Interviewer: Let's begin with the surface this binder covers. What does it look like?

Designer: It is a helix running into a loop, with a second loop alongside. The helix offers greasy leucines, a lysine and a glutamate. The second loop is mixed: acidic residues, a proline and an alanine, then two arginines. So a binder meets greasy patches bordered by both charges.

Interviewer: The target is the S4 domain-containing protein YaaA from Streptococcus, and the binder is a small helical protein. Here are the starting sequences.

Target, YaaA: MNYKLFDEFITLQALFKELGIIHSGGAIKTFLLENQVVVNDEPEARRGRKLRVGDEIKVIGTEDVITILQPSPEEIKEHQADKLEKERVAQLVKKLNQEQKKHSKTKKEENKRKPIRFPGT

Starting binder: QLSLAERYRMSPEDRREYIELLEEFGDEDDEIESAAIIYFQLKLEPGGPEEYRRRAERALPEELRRKLEALVERVRRAREEREARQ

Co-folded model of the target and the binder:
């Protein structure tokens, strides 16, 4: 199993969460209790252990070996493009949520200034 | 190939005690937490480099080490009893 690292490092906890080995960061303590983990053939149980390109992570008793790899130049360009698109989408969502809050706040203020009264009641 | 937990069949109570020890002694210090986990694992499955076990043991507060040793013995005994019935 290979992991392409686009940042300077990834922590052991974050790696296992991203690969689906644990479903949440809070599961790391139980996982490390029940499973022997080695990094470059050394026992490791620090959830915040920084892992870098070239590191090899094994969970003893499994066949899986995780190798931290440097992405190719093409992968780096694609990653950067995806990151910019995510930022663009996130700003759009933020703007839409702010517009939704404006409409909701306006309706709420009208209701406070005028008691809600239905015809026929 | 079985995980460590499956080979030693830790009860829910033993798992809870272990987690509580890590929270009591190691929650504020990643080094103590890591040393406790490494010490526990290497005591249950000896045969790794003894240097790492000794380093972990030296990093543990004495009270934590004693409680971990008691837990290791309890878990190991349960495994031996299970294997004797096979």
């Amino acid at each position: 199993m290979n992991y392409k690292l686009f940042d300077e490092f990834i922590t052991l906890q974050a790696l296992f969460k991203e690969l689906g080995i644990i479903h949440s960061g809070g599961a790391i303590k139980t996982f490390l209790l029940e499973n022997q983990v080695v990094v470059n053939d050394e026992p490791e149980a620090r959830r915040g252990r920084k892992l870098r390109v070239g590191d090899e992570i094994k969970v003893i008793g499994t066949e899986d070996v995780i190798t931290i790899l440097q992405p190719s130049p093409e992968e780096i360009k694609e990653h950067q493009a995806d990151k910019l698109e995510k930022e663009r989408v996130a700003q759009l969502v933020k703007k839409l949520n702010q517009e939704q809050k404006k409409h909701s706040k306006t309706k709420k203020e009208e209701n406070k200034r005028k008691p809600i009264r239905f015809p026929g009641t | 190939q079985l995980s460590l937990a499956e080979r030693y069949r830790m009860s829910p109570e033993d798992r809870r005690e272990y987690i509580e020890l890590l929270e009591e002694f190691g929650d504020e210090d990643d080094e103590i937490e890591s040393a406790a986990i490494i010490y526990f694992q290497l005591k249950l499955e000896p045969g790794g480099p003894e240097e790492y076990r000794r380093r972990a043991e030296r990093a543990l507060p004495e009270e934590l080490r004693r409680k971990l040793e008691a837990l290791v013995e309890r878990v190991r005994r349960a495994r031996e009893e299970r294997e004797a019935r096979q």

How does the starting binder sit on that surface?

Designer: Its third helix does much of the work. I37 packs against the target's L32 and A45, Q41 hydrogen-bonds to the backbone of the target's L32 and N35, and E31 and E33 pair with the target's basic residues. Helix 2 adds Y18 on the target's L33 and R15 in a salt bridge with the target's E34.

Interviewer: And how are the mutations judged?

Designer: Computationally: the structures are predicted, and each verdict on binding comes from how a structure prediction model rates the interface, not from a measurement.

Interviewer: First step, then: L4P in helix 1 together with E45D in a loop. Does the pair make this a weaker binder of the target?

Designer: Not weaker; stronger, by prediction, so both mutations carry forward. L4 makes a backbone-to-backbone hydrogen bond with the target's E34. P4 gives that up and packs on the target's N35, while the binder's Y8 now packs on E34. Q1 loses its contact with the target's G61. Position 45 only grazes the target's Q36 before and after. The two mutations arrive together, so neither can claim the gain.

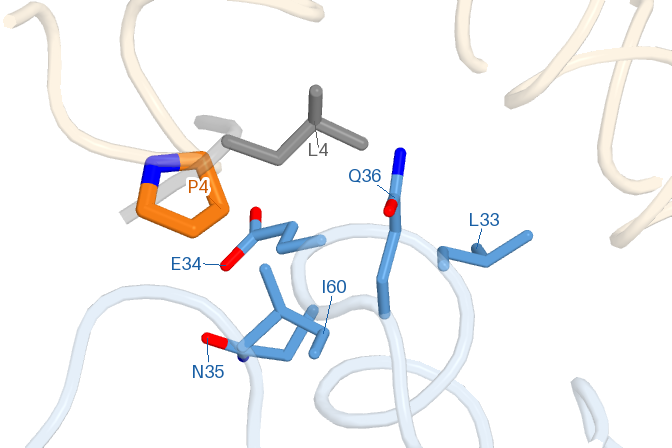
L4P beside the target's L33, E34, N35, Q36 and I60, with the old side chain gray, the new one orange and the target's residues blue. Only one of the repeated predictions is pictured each time, with dashes for its possible hydrogen bonds; some don't hold up in repeat predictions, and the text doesn't count them.

Interviewer: How would I19M in helix 2, combined with R55M in helix 4, change engagement with the target?

Designer: It is predicted to weaken it, so the running best stays. I19 has only a light touch on the target's L33, and M19 packs on K29 instead. R55 forms a salt bridge with the target's E42, and M55 makes no steady contact. Losing that charge pairing is a plausible cause, but the two mutations aren't separated here.

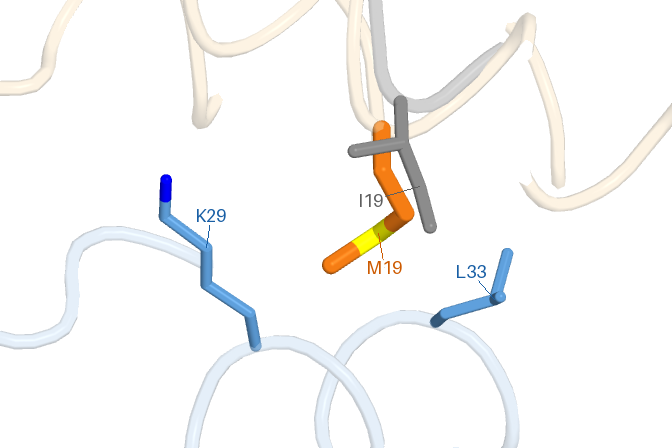
I19M near the target's K29 and L33.

Interviewer: Hey, Q41V in helix 3: good idea or bad idea for binding?

Designer: Bad idea; predicted binding drops sharply, and the mutation is dropped. Q41's side chain hydrogen-bonds to the backbone of the target's L32, L33 and N35, and it packs on Q36. With V41 the model no longer places the binder confidently, so there are no new contacts to trust. A likely reason is that valine's side chain is nonpolar and can't make those hydrogen bonds.

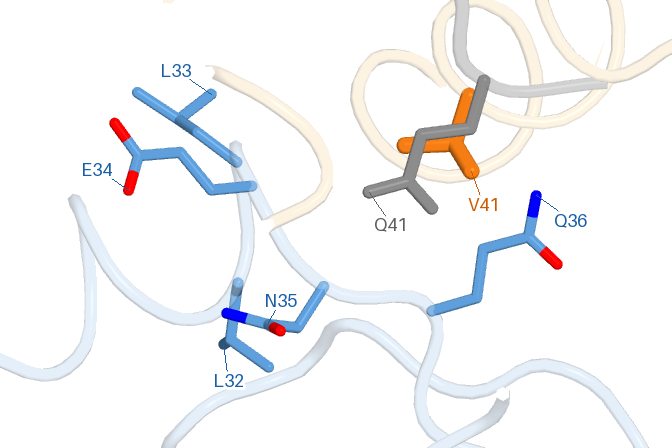
Q41V laid onto the earlier design's pose, with the target's L32, L33, E34, N35 and Q36.

Interviewer: Next door on helix 3 is L42. Does L42A give a weaker binder?

Designer: Yes, a much weaker one by prediction, so L42 stays. L42 itself barely meets the target's Q36, and A42 doesn't hold even that. Elsewhere, S34 loses a hydrogen bond to the backbone of the target's R46 and I38 loses its packing on E44, though M10 gains packing on L33. The direct contact is too slight to explain so large a fall; perhaps the lost bulk unsettles the binder around it.

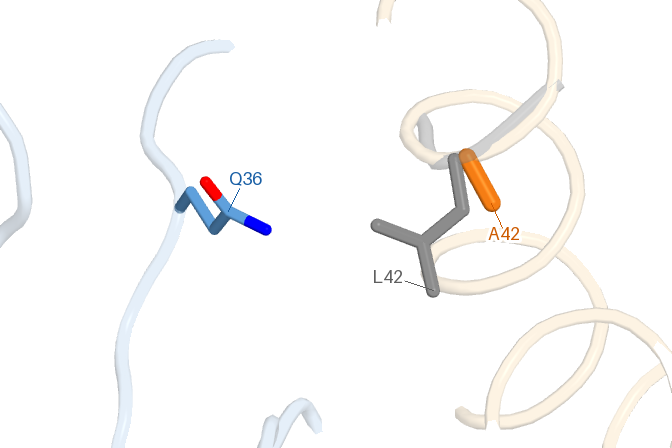
L42A near the target's Q36.

Interviewer: How would I37F, also in helix 3, change engagement?

Designer: It is expected to weaken it badly, so the running best keeps I37. That isoleucine packs on the target's L32, L33 and A45. F37 is greasy too, but the model finds no placement it trusts. My inference is that the larger ring doesn't fit where isoleucine does.

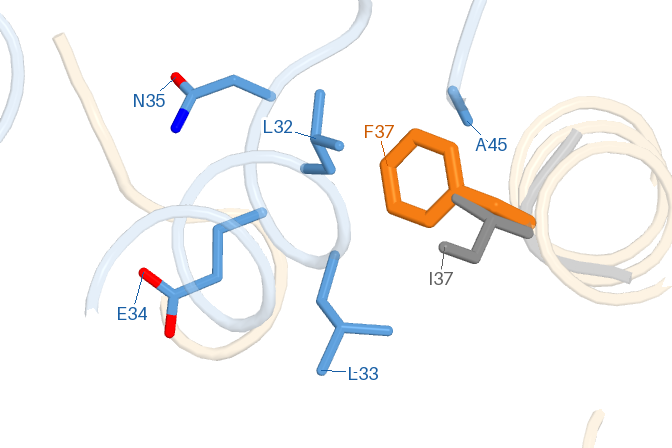
I37F laid onto the earlier design's pose, with the target's L32, L33, E34, N35 and A45.

Interviewer: R55W in helix 4: good or bad for binding?

Designer: Bad; the predicted loss is large, and R55 stays. R55 holds a salt bridge with the target's E42. Tryptophan has no positive charge to replace it, which probably contributes, and the model's confidence in the pose is gone. The earlier step that lost this arginine also fared worse, though it had a second mutation alongside.

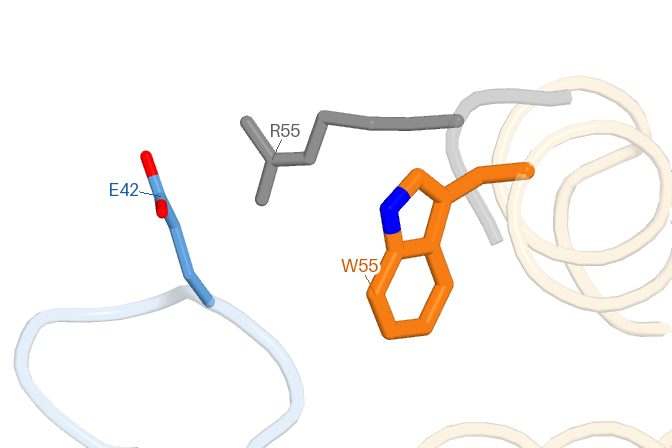
R55W near the target's E42.

Interviewer: Back to helix 1, where the running best has a proline. Does P4Y weaken the binder?

Designer: Yes, it's predicted to be weaker, and P4 remains. P4 packs on the target's N35, whereas Y4 shifts to Q36. Y8 loses its packing on the target's E34, and I38 loses its packing on E44. The larger side chain may be displacing its surroundings, because the new contact doesn't make up for what goes missing.

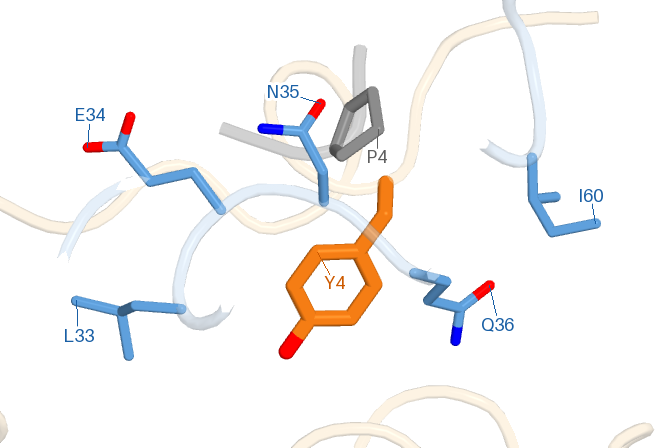
P4Y near the target's L33, E34, N35, Q36 and I60.

Interviewer: How does R15L in helix 2 change engagement with the target?

Designer: It weakens it severely in the prediction, so it isn't kept. R15 forms a salt bridge with the target's E34. Leucine is uncharged and can't, which is the likely reason the model loses confidence in how the binder docks.

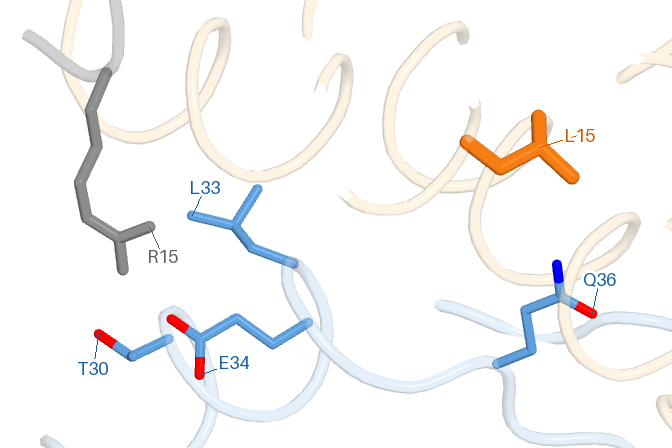
R15L laid onto the earlier design's pose, with the target's T30, L33, E34 and Q36.

Interviewer: Hey, D45S, in the loop after helix 3: good idea or bad?

Designer: Bad idea; computed binding falls a long way, and D45 stays. That is hard to account for. D45 only brushes the target's Q36, and with S45 there is no reliable pose to compare. The contacts simply don't explain it.

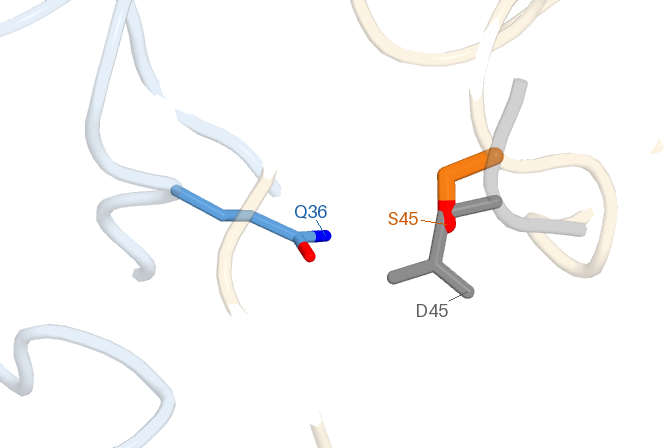
D45S near the target's Q36.

Interviewer: I was wondering whether Y8L, in helix 1, makes a weaker binder.

Designer: It does, and by a wide margin in the prediction, so Y8 is retained. Y8 packs on the target's E34. Leucine keeps a greasy side chain but loses the aromatic ring, and the model can't settle the complex with confidence. The ring seems to matter here.

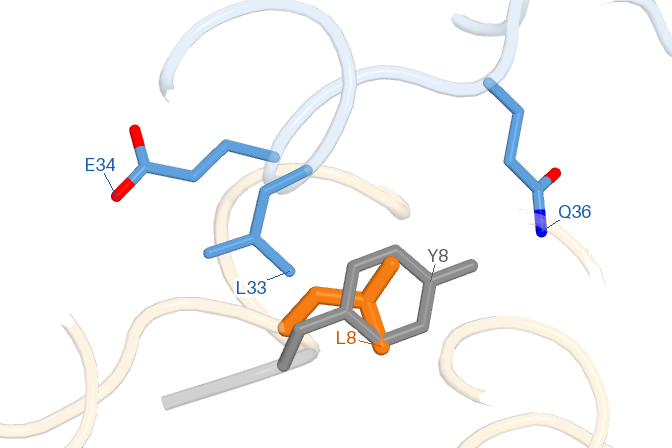
Y8L near the target's L33, E34 and Q36.

Interviewer: How would Y18F in helix 2 change engagement?

Designer: It is predicted to strengthen it, so F18 joins the running best. Both Y18 and F18 pack on the target's L33. Alongside the swap, P4 gains packing on the target's G61, and D30 gains a salt bridge with R47. A plausible reading is that the ring is useful against a greasy leucine while the hydroxyl isn't needed.

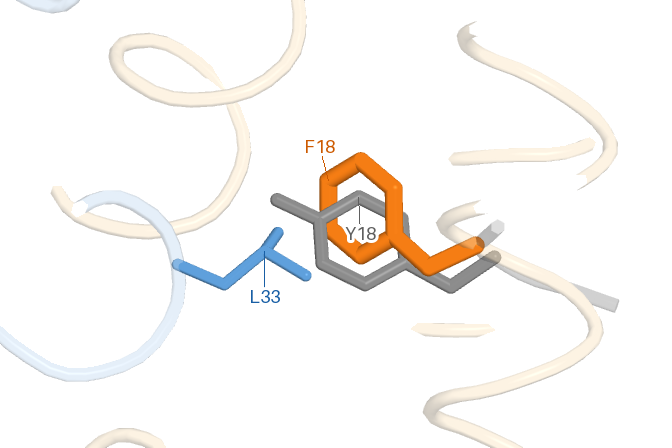
Y18F against the target's L33.

Interviewer: The same swap in helix 4, Y52F: good or bad for binding?

Designer: Neither, really; predicted binding holds steady, and the running best keeps Y52. Tyrosine and phenylalanine both pack on the target's E42 and P43. The hydroxyl appears dispensable here.

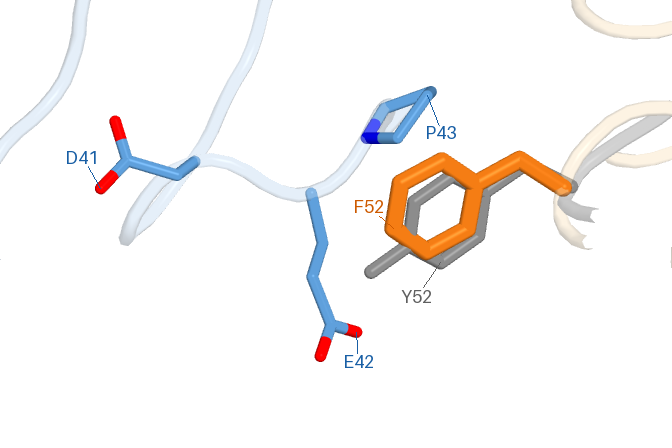
Y52F near the target's D41, E42 and P43.

Interviewer: Now two mutations in helix 3, I37M with Q41N. Is the result a weaker binder?

Designer: Yes, far weaker by prediction, so neither is adopted. I37 packs on the target's L32, L33 and A45, while Q41 hydrogen-bonds to the backbone of L32, L33 and N35. With both changed, no pose is trustworthy. N41 is still polar but shorter, so it may not reach; even so, the blame can't be divided between the two.

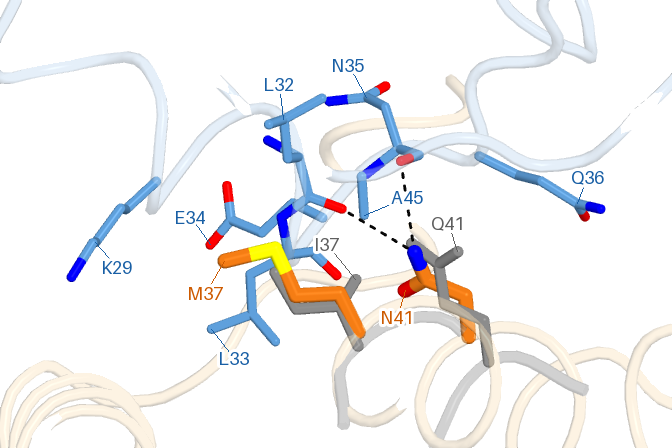
Q41N and I37M near the target's K29, L32, L33, E34, N35, Q36 and A45.

Interviewer: How would F18W in helix 2 plus Q41R in helix 3 change engagement?

Designer: The prediction is a large weakening, and the running best is unchanged. F18 packs on the target's L33, and Q41 has its backbone hydrogen bonds and its packing on Q36. Both replacements are bulkier, and arginine adds charge, so crowding is possible. With no confident placement, though, this step can't say which mutation does the harm.

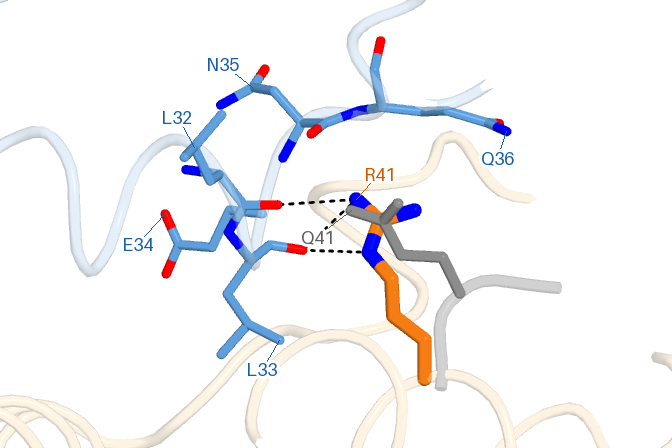
Q41R near the target's L32, L33, E34, N35 and Q36.

Interviewer: Hey, I38L in helix 3: good idea or bad idea?

Designer: Bad idea; modelled binding drops, so I38 stays. I38 packs on the target's P43 and E44, while L38 packs on P43 and A45. S34 also loses a hydrogen bond to the backbone of the target's A45. Leucine is just as greasy and the same size, so the difference is probably one of shape.

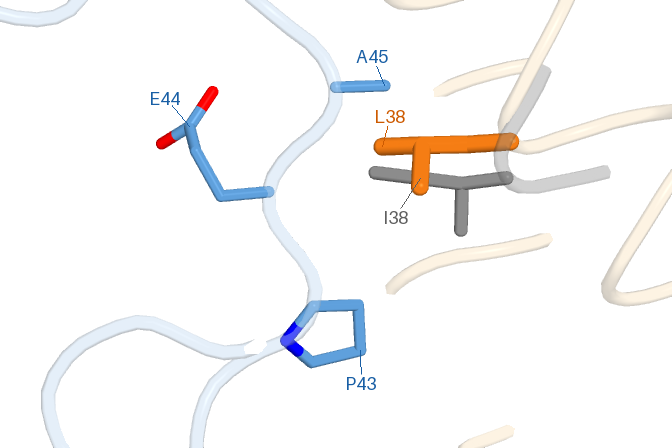
I38L near the target's P43, E44 and A45.

Interviewer: And Y52L in helix 4, does that weaken the binder?

Designer: Yes, greatly, by prediction, and Y52 is kept. L52 still packs on the target's P43 but loses E42. Nearby, I38 loses both P43 and E44, and S34 loses its hydrogen bond to the backbone of A45. I19 picks up K29, which doesn't compensate. Since phenylalanine holds steady here, the aromatic ring looks like the part that counts.

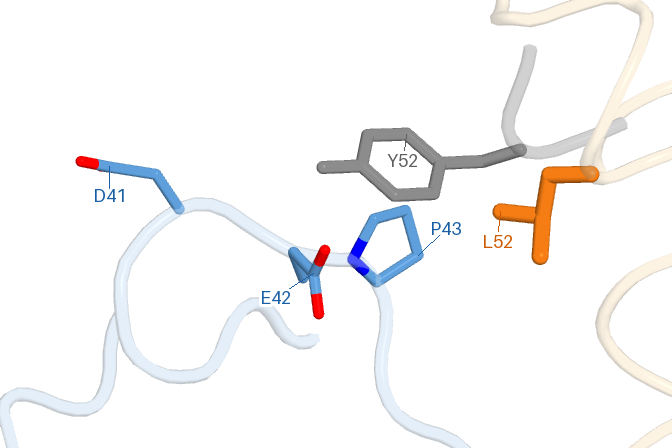
Y52L near the target's D41, E42 and P43.

Interviewer: How would Y8F in helix 1 change engagement?

Designer: It's predicted to strengthen it, so F8 carries forward. In the running best, Y8 only lightly touches the target's L33, E34 and Q36; F8 packs on E34 and Q36. Leucine fails badly at this position, so the inference is that the ring helps and the hydroxyl doesn't.

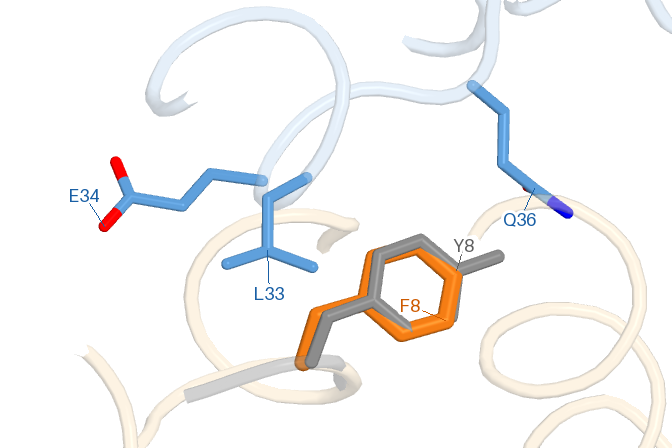
Y8F near the target's L33, E34 and Q36.

Interviewer: Where does that leave the design?

Designer: This is the overall best, carrying L4P, E45D, Y18F and Y8F. It is predicted to bind far better than the start, with a confident interface, though whether it really binds is unknown.

Final binder: QLSPAERFRMSPEDRREFIELLEEFGDEDDEIESAAIIYFQLKLDPGGPEEYRRRAERALPEELRRKLEALVERVRRAREEREARQ

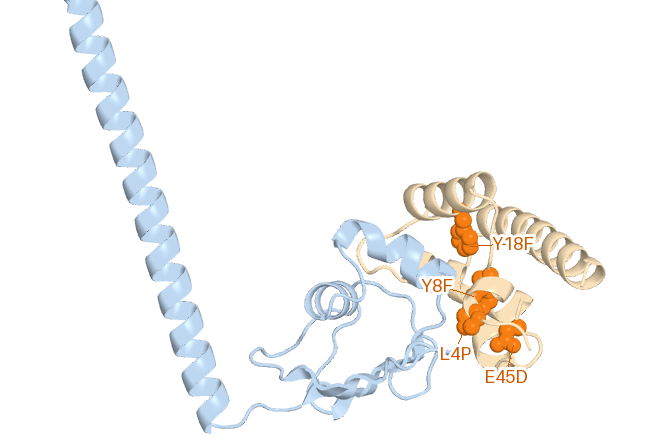
The whole final complex, with the target pale blue, the binder pale orange and the side chains that differ from the start shown as orange spheres.

Interviewer: So what does this target want from a binder?

Designer: The predictions favor a third helix that is both greasy and polar. Keep isoleucine at 37, against the target's L32, L33 and A45, and at 38, against P43 and E44; phenylalanine at 37 and leucine at 38 both lose out. Keep glutamine at 41 for the backbone of L32, L33 and N35. Valine fails there alone, while asparagine and arginine fail only in company, so their case is less certain.

Around that core, aromatic rings do well. Phenylalanine is favored at 8 and 18, and at 52 either phenylalanine or tyrosine serves. Avoid leucine at 8 and 52.

Match the charges too: R15 for the target's E34, and R55 for E42. In the final model, E31 and E33 pair with the target's K29, R46 and R47, and D30 with R47, although none of these three is tested by mutation.

Finally, be careful with residues that hardly touch the target. L42A and D45S are both predicted to cost a great deal, so a faint contact is no licence to change a residue. Proline at 4 is preferred to tyrosine, but its advantage over the original leucine was only seen together with E45D.